# Mutating a nanobody against a RelE/ParE family toxin

The target was a type II toxin-antitoxin system RelE/ParE family toxin from Cyclobacteriaceae.

Target sequence: MGKPEIIWDVKARNSLKKQIDHIKKDSLQAAEKIRDDIFDILDDLPANPLKFPSDKFKTDNDGNSRAFEKHGLRIAYLVSESYIKILRVRHVKQEPQQY

Starting nanobody, numbered sequentially along the chain: QVQLVESGGGLVQAGGSLRLSCAASESIFSFNSMGWFRQAPGPEREFVATIIPIFDWTYYRNSVKGRFTISRDNAKNTVYLQMNNMKPEDTAVYYCAAGNSYNGRLPERFAYWGQGTQVTVSS

Here is the predicted structure of the unmutated complex.
Amino acid sequence: MGKPEIIWDVKARNSLKKQIDHIKKDSLQAAEKIRDDIFDILDDLPANPLKFPSDKFKTDNDGNSRAFEKHGLRIAYLVSESYIKILRVRHVKQEPQQY
Amino acid sequence: QVQLVESGGGLVQAGGSLRLSCAASESIFSFNSMGWFRQAPGPEREFVATIIPIFDWTYYRNSVKGRFTISRDNAKNTVYLQMNNMKPEDTAVYYCAAGNSYNGRLPERFAYWGQGTQVTVSS
């Protein structure tokens, strides 16, 4: 009960699924590896929620909005006492937007 | 105590099919991942197939891809493993497992396990 639960913004979940499914068209093995590597990071994140840097694209960030990059994807998340919420997933080649 | 119950194991000839079922309590069925592992004679349970419902993603061991299919029936709180074109090397005790981990390939990421059901494939 001490570890925060990971929950997903619907748009972030859909974006990750879309990007992994796109990679799957070219290589099932690559899609599975990228998925597994990202999920390993997420499975370990509750033990150290502030491991990754503050998200520079978050306006008025109090230090609890963080992000990491893996396999060309940027994953932004919010740390709260009882949960970690995945806010955005985008490909790093897409134009970044403030949020 | 036991919140996952496997059924559907048995004896089948090579090339045949079996469908395994794993009935779960409602609280277990809501977990982030459910899957099937198997243990032949030897020390380790090997990954077979896992489903991650919120993404509708499935993982398969390479040796079973195209032959085995994992699926869910939300109305019955049940996960299935349809095993087609079975081979003698598929002989094992099959275990249903559930956990809140998104990495569905590693048995140490799963907190809840059924009792196992024997599957034997004769040549």
């Amino acid at each position: 009960m001490g570890k925060p639960e990971i929950i997903w913004d619907v748009k972030a979940r859909n974006s990750l699924k879309k990007q992994i499914d796109h990679i799957k068209k070219d290589s099932l093995q690559a899609a599975e590896k990228i998925r597994d590597d990202i999920f390993d990071i997420l499975d370990d994140l509750p033990a150290n929620p502030l491991k990754f840097p503050s998200d520079k694209f978050k306006t008025d960030n109090d230090g609890n909005s963080r992000a990491f990059e893996k396999h060309g994807l940027r994953i932004a998340y919010l740390v709260s006492e009882s949960y970690i919420k995945i806010l955005r997933v985008r490909h790093v080649k897409q134009e970044p937007q403030q949020y | 105590q036991v919140q996952l119950v496997e059924s559907g194991g048995g004896l089948v000839q090579a090339g045949g099919s079996l469908r395994l079922s794993c009935a779960a309590s409602e609280s277990i069925f809501s977990f982030n991942s459910m899957g099937w592992f198997r243990q032949a004679p030897g020390p380790e349970r090997e990954f077979v197939a896992t489903i991650i419902p919120i993404f509708d993603w499935t993982y398969y061991r390479n040796s079973v891809k195209g032959r085995f299919t994992i699926s869910r029936d939300n109305a019955k709180n049940t996960v299935y493993l349809q095993m087609n074109n079975m081979k003698p090397e598929d002989t094992a005790v099959y275990y249903c497992a559930a956990g809140n981990s998104y990495n569905g390939r590693l048995p140490e990421r799963f907190a809840y396990w059924g009792q196992g059901t024997q599957v034997t494939v004769s040549s």

All structures, and all judgments of whether binding rose, fell or held steady, came from computation rather than measurement.

## The target's helical face and the loops against it

The first candidate, Trp57Arg, was predicted to destabilize the complex. In the parent, this CDR2 tryptophan lay against target Leu16, Lys17, Ile20, Arg35 and Phe39 and hydrogen-bonded to Asp21. The mutant could not be placed reliably, but arginine probably suited neither the nonpolar surface nor the two nearby positive charges.

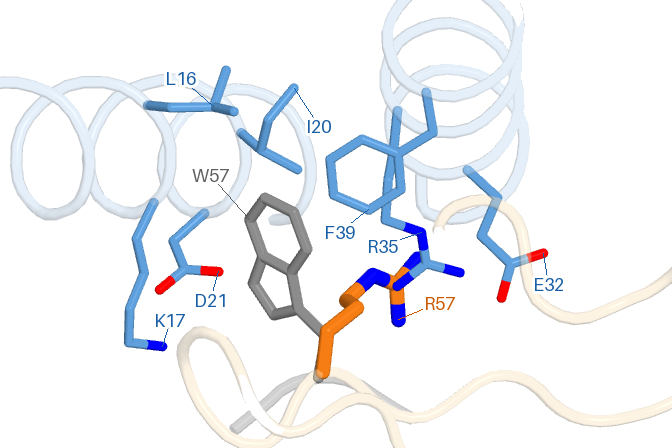
Trp57Arg is overlaid on the parent's pose near target Lys17, Ile20, Arg35 and Phe39, with the old side chain gray, the new one orange and target residues blue. Here and below, any dashes link polar atoms that lie close in one sampled model; only those that persist from model to model count as bonds in the text.

Arg105Ser/Arg109Phe, in CDR3, scored below the parent. Arg105 had formed salt bridges with target Glu32 and Asp36, and Arg109 with Asp43. The new arrangement was uncertain, though losing both charges opposite an acidic helix plausibly outweighed any relief of repulsion between Arg105 and target Arg35.

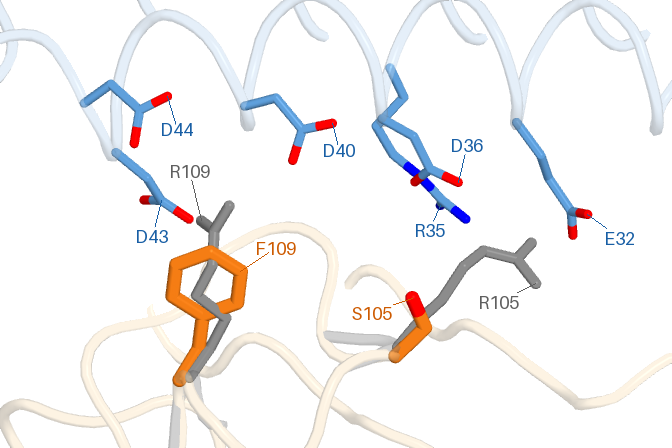
Arg105Ser/Arg109Phe is overlaid on the parent's pose beside target Glu32, Asp36 and Asp43.

Predicted affinity was much lower for Ile54Trp/Tyr102Lys. Ile54 in CDR2 had rested on target Trp8, while Tyr102 in CDR3 had hydrogen-bonded to Trp8, covered Phe39 and bonded to Asp43 through its backbone. No dependable model emerged, and the two mutations' effects could not be separated.

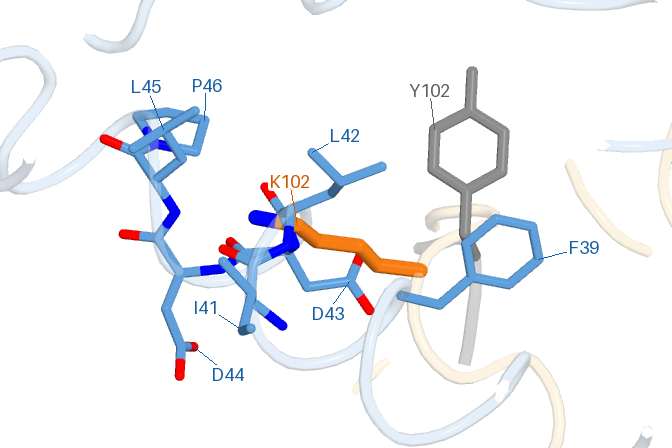
Tyr102Lys is overlaid on the parent's pose near target Phe39, Leu42 and Asp43.

Tyr102Asp alone was predicted to impair binding severely. Its pose was also unresolved, but aspartate removed the ring that had covered target Phe39 and probably brought a negative charge close to Asp43.

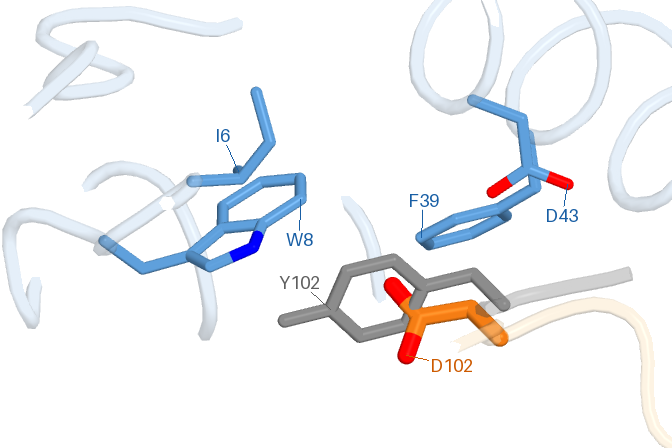
Tyr102Asp is shown with target Ile6, Trp8, Phe39 and Asp43.

Tyr102Gly/Arg109Phe scored below the parent. The pair removed both the ring serving target Trp8 and Phe39 and the charge paired with Asp43. Either loss could have mattered, and the model was too uncertain to show what replaced them.

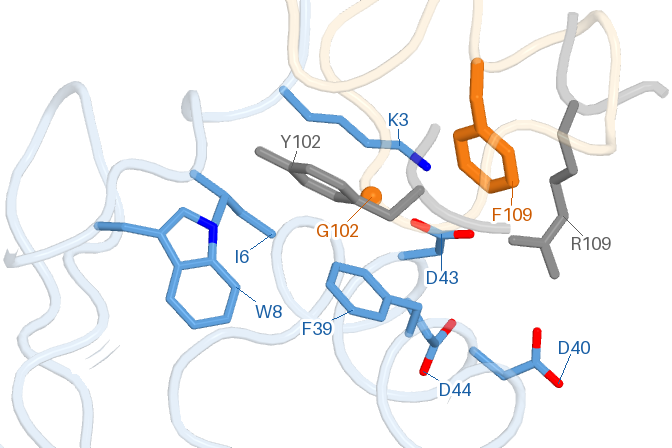
Tyr102Gly/Arg109Phe is shown with target Trp8, Phe39, Asp40 and Asp43.

For Phe55Val, predicted affinity was lower. This CDR2 phenylalanine had nestled among target Trp8, Arg13, Leu16, Lys17 and Phe39, with a backbone hydrogen bond to Lys17. Valine was presumably too short to span that site, although no trustworthy pose was obtained. The starting design remained the parent.

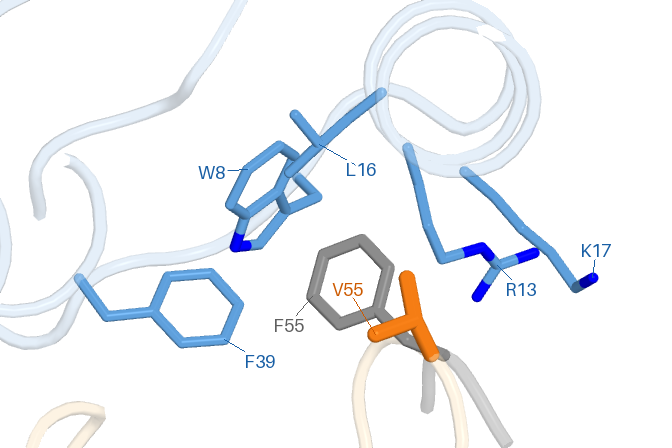
Phe55Val is shown among target Trp8, Arg13, Leu16, Lys17 and Phe39.

## Around target Arg35, Asp43 and Arg13

Tyr59Asn/Ser101Phe was predicted to stabilize the complex greatly and became the parent. In CDR2, Asn59 kept the tyrosine's hydrogen bond to target Arg35 without its packing. In CDR3, Phe101 lay against target Asp43, where serine had made a hydrogen bond. Binder Ile52 and Asn103 also gained packing on target Phe39 and Asp36, respectively. The loops may have seated more closely, but neither mutation could be credited alone.

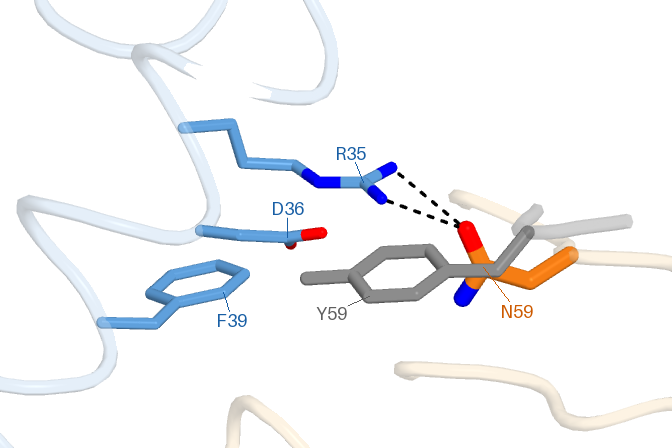
Tyr59Asn is shown with target Arg35, Asp36 and Phe39.

Phe29Ser/Ile54Asn scored above this parent and was carried forward. Position 29, in CDR1, had no lasting target contact before or after. Position 54 exchanged packing on target Trp8 for a backbone hydrogen bond to Arg13, while binder Arg105 lost its salt bridge to target Glu32. Asparagine may have favored a loop shape that allowed the new bond, though its contribution was not isolated.

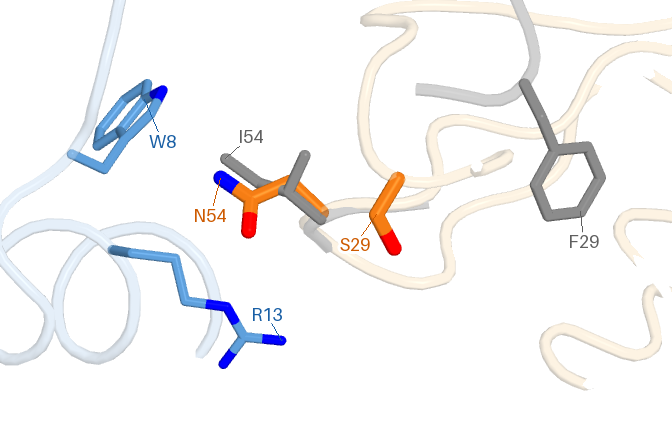
Phe29Ser/Ile54Asn is shown with target Trp8 and Arg13.

## CDR2 between target Trp8 and Phe39

Phe55Val/Phe101Tyr was predicted to impair binding sharply. Tyr101 met target Asp43 as phenylalanine had, but Val55 reached only Arg13, giving up Trp8, Leu16, Phe39 and the backbone bond to Lys17. Binder Asn54 lost its bond to Arg13, and a salt bridge between framework Lys65 and target Glu32 did not compensate. Given its earlier result alone, valine was the likelier cause.

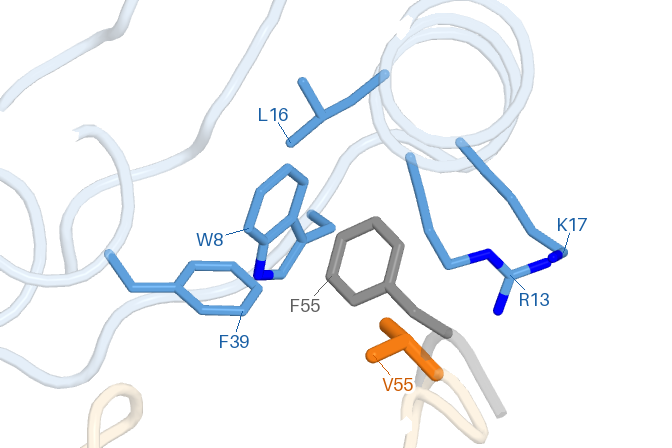
Phe55Val is shown against target Trp8, Arg13, Leu16, Lys17 and Phe39.

With Trp57Phe, predicted affinity was higher, and this candidate became the parent. The smaller ring released target Leu16 but kept Lys17, Ile20, Arg35 and Phe39. Binder Thr58 gained a backbone hydrogen bond to target Arg35, Tyr102 settled against Asp43, and Asn103 traded packing on Asp36 for a bond to its backbone. Binder Arg105 no longer sat near the like-charged Arg35. A more compact aromatic apparently let neighboring residues fit better.

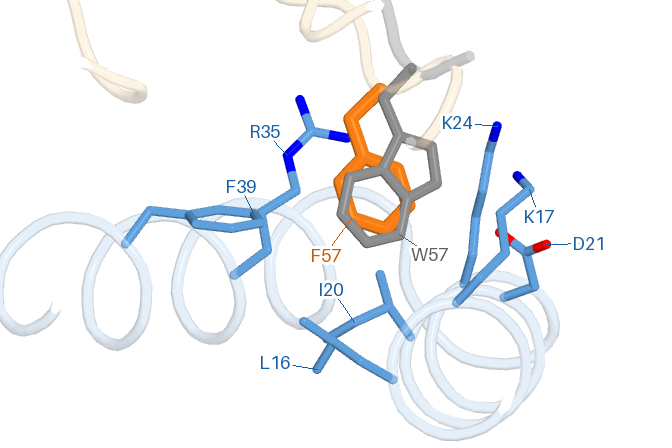
Trp57Phe is shown among target Leu16, Lys17, Ile20, Arg35 and Phe39.

Phe55Arg scored far below the new parent. Arginine still touched target Trp8 and Arg13 but lost Leu16 and Phe39, and the backbone bonds from binder positions 54 and 55 disappeared. A positive charge was probably ill suited to a greasy site bordered by target Arg13 and Lys17.

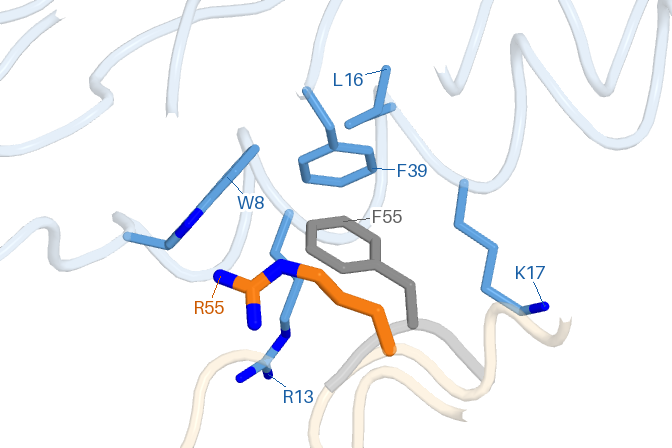
Phe55Arg is shown with target Trp8, Arg13, Leu16, Lys17 and Phe39.

Phe55Tyr/Asp56Glu was predicted to destabilize the complex markedly. Tyr55 kept only target Trp8 and Arg13, and the same backbone bonds were lost. Binder Asp56 had merely grazed target Lys17, and glutamate made no persistent contact. The tyrosine hydroxyl may have been hard to bury near Leu16 and Phe39, although Glu56 could also have disturbed the loop.

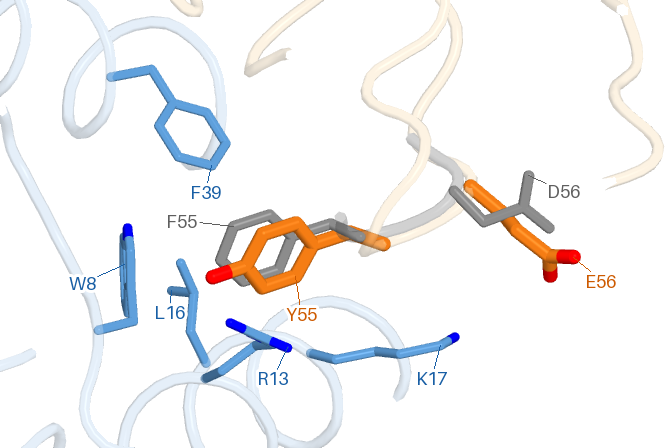
Phe55Tyr/Asp56Glu is shown with target Trp8, Arg13, Leu16, Lys17 and Phe39.

## The two loops around target Phe39

Predicted affinity was far lower for Phe57Gly/Phe101Gly. Where the rings had packed firmly, Gly57 only brushed target Arg35 and Gly101 only brushed Asp43. Binder Phe55 lost its bond to target Lys17, and Tyr102 its packing on Asp43. New contacts from binder Ile52, Asp56 and Asn103 evidently could not replace the missing bulk, and the glycines may also have loosened both loops.

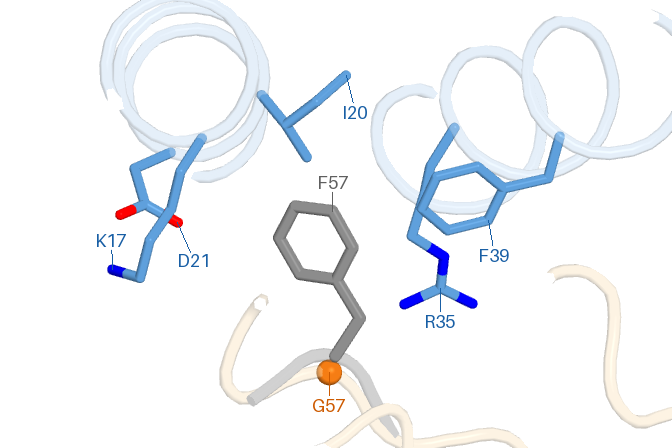
Phe57Gly is shown with target Lys17, Ile20, Arg35 and Phe39.

Phe57Leu/Tyr102Leu also scored far below the parent. Leu57 made only glancing contact with target Lys17, Asp21 and Phe39. Leu102 packed on target Phe39 and Leu42 and kept the backbone bond to Asp43, but could not hydrogen-bond to Trp8. Gains elsewhere, including a salt bridge from binder Arg109 to target Asp40, were insufficient.

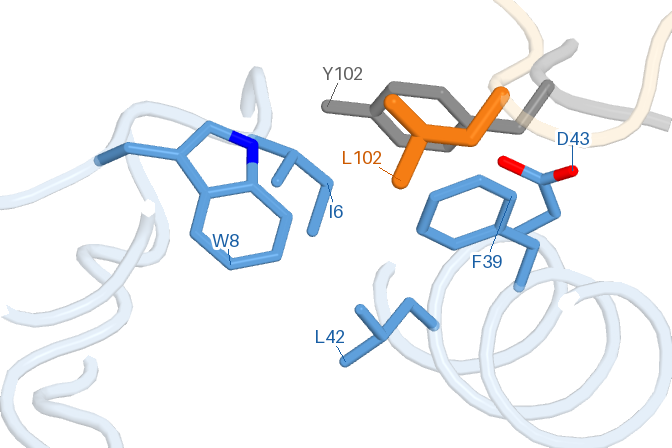
Tyr102Leu is shown with target Trp8, Phe39, Leu42 and Asp43.

Phe57Leu by itself was predicted to impair binding. Leucine retained target Ile20, Arg35 and Phe39 but lost Lys17, suggesting that a flat ring spanned this site better. The penalty was milder than for the double mutant, which implied that Tyr102Leu had carried a cost of its own.

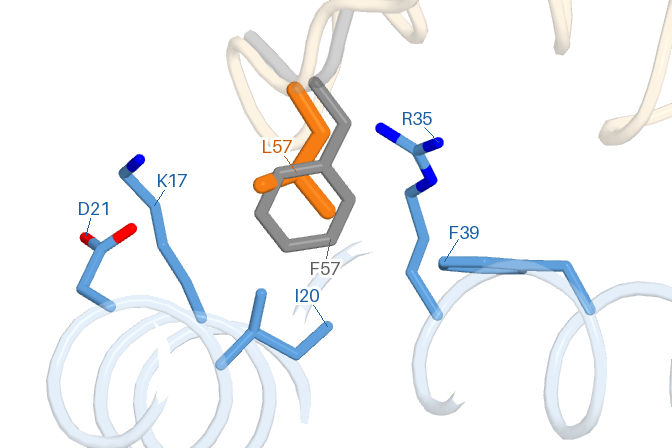
Phe57Leu is shown with target Lys17, Ile20, Arg35 and Phe39.

For Phe55Leu, predicted affinity was much lower. Leucine held target Trp8, Arg13 and Phe39 but lost Leu16 and the backbone bond to Lys17. Binder Phe57 picked up target Leu16, and Asn103 exchanged its bond to the Asp36 backbone for packing on Asp36 and Asp40. Hydrophobicity alone seemed inadequate without phenylalanine's reach and shape.

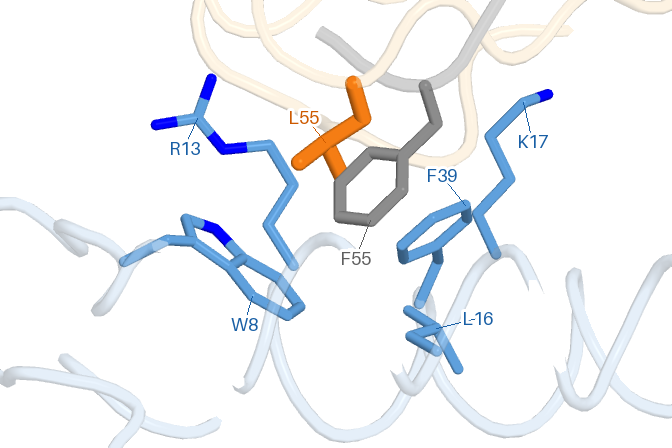
Phe55Leu is shown among target Trp8, Arg13, Leu16, Lys17 and Phe39.

Phe57Tyr/Asn100Tyr was predicted to destabilize the complex substantially, and the nanobody adopted a different pose. Tyr57 left target Lys17 and Ile20, lying instead along Arg35, Asp36, Phe39 and Asp43 and hydrogen-bonding to Asp40 and Asp43. In CDR3, position 100 lost its faint contact with target Asp43. The contacts did not reveal which mutation drove the shift.

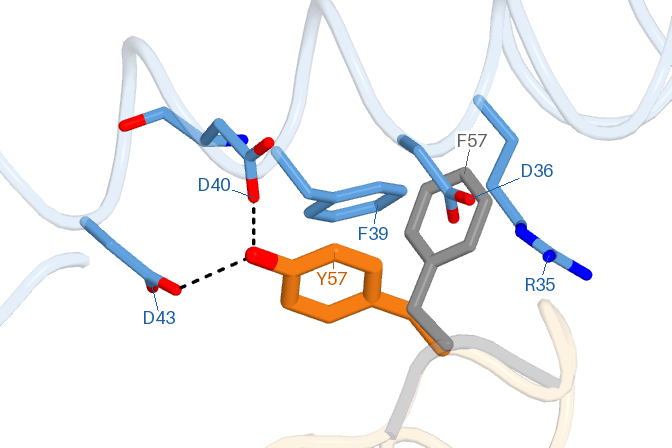
Phe57Tyr is shown near target Arg35, Phe39, Asp40 and Asp43, with the parent overlaid on the new pose.

Asn54Gln/Phe55Asp scored far below the parent. Gln54 hydrogen-bonded to target Arg13 in place of the earlier backbone bond, and Asp55 formed a salt bridge with the same arginine. However, the ring's packing on Trp8, Leu16 and Phe39 vanished, as did the bond to Lys17. An ion pair was probably poor compensation for uncovering that nonpolar surface.

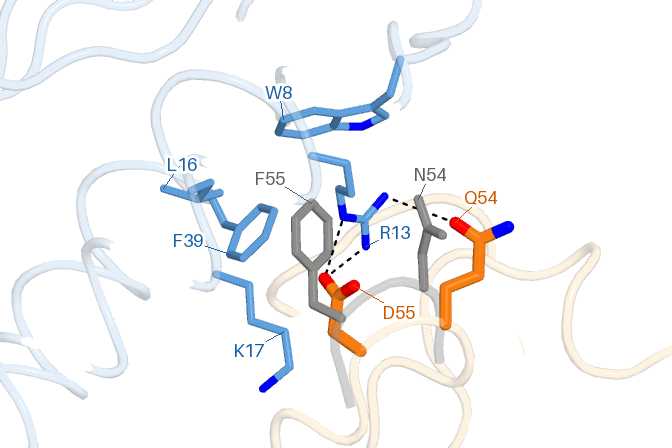
Asn54Gln/Phe55Asp is shown with target Trp8, Arg13, Leu16, Lys17 and Phe39.

## The whole interface

The best design carried Phe29Ser/Ile54Asn/Trp57Phe/Tyr59Asn/Ser101Phe. It scored far above the starting nanobody, and its interface was modelled with confidence.

Final sequence: QVQLVESGGGLVQAGGSLRLSCAASESISSFNSMGWFRQAPGPEREFVATIIPNFDFTNYRNSVKGRFTISRDNAKNTVYLQMNNMKPEDTAVYYCAAGNFYNGRLPERFAYWGQGTQVTVSS

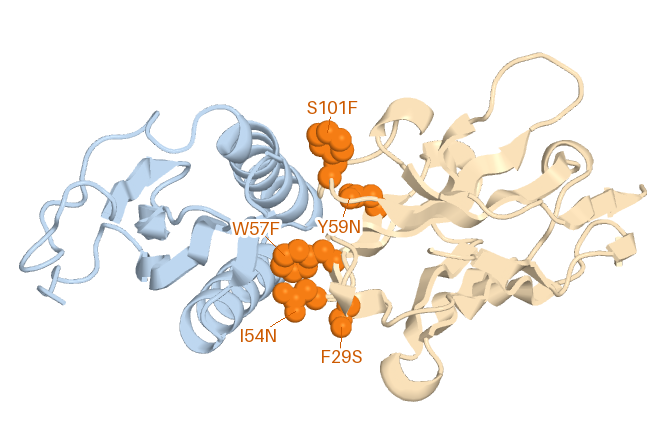
The final complex is shown with the target pale blue, the binder pale orange and the side chains that differ from the start as orange spheres.

The predictions favored three binder aromatics gathered around target Phe39. Position 55 needed phenylalanine, which also reached target Trp8, Arg13 and Leu16. Position 57 did best with phenylalanine across target Lys17, Ile20 and Arg35, ahead of both tryptophan and leucine. Position 102 favored tyrosine, combining a ring on Phe39 with a hydrogen bond to Trp8.

Around this core, the favored binder offered polar partners: the Asn54 backbone for target Arg13, Thr58 and Asn59 for Arg35, Asn103 for the acidic stretch from Asp36 to Asp43, and Arg109 for Asp43, against which Phe101 also lay. Support for these residues was less direct, because none was varied alone.

The predictions argued against charged or small side chains at the three aromatic positions, against leucine as a substitute for their rings, and against removing both CDR3 arginines. Candidates that gained hydrogen bonds or salt bridges while giving up the central packing still scored below their parents.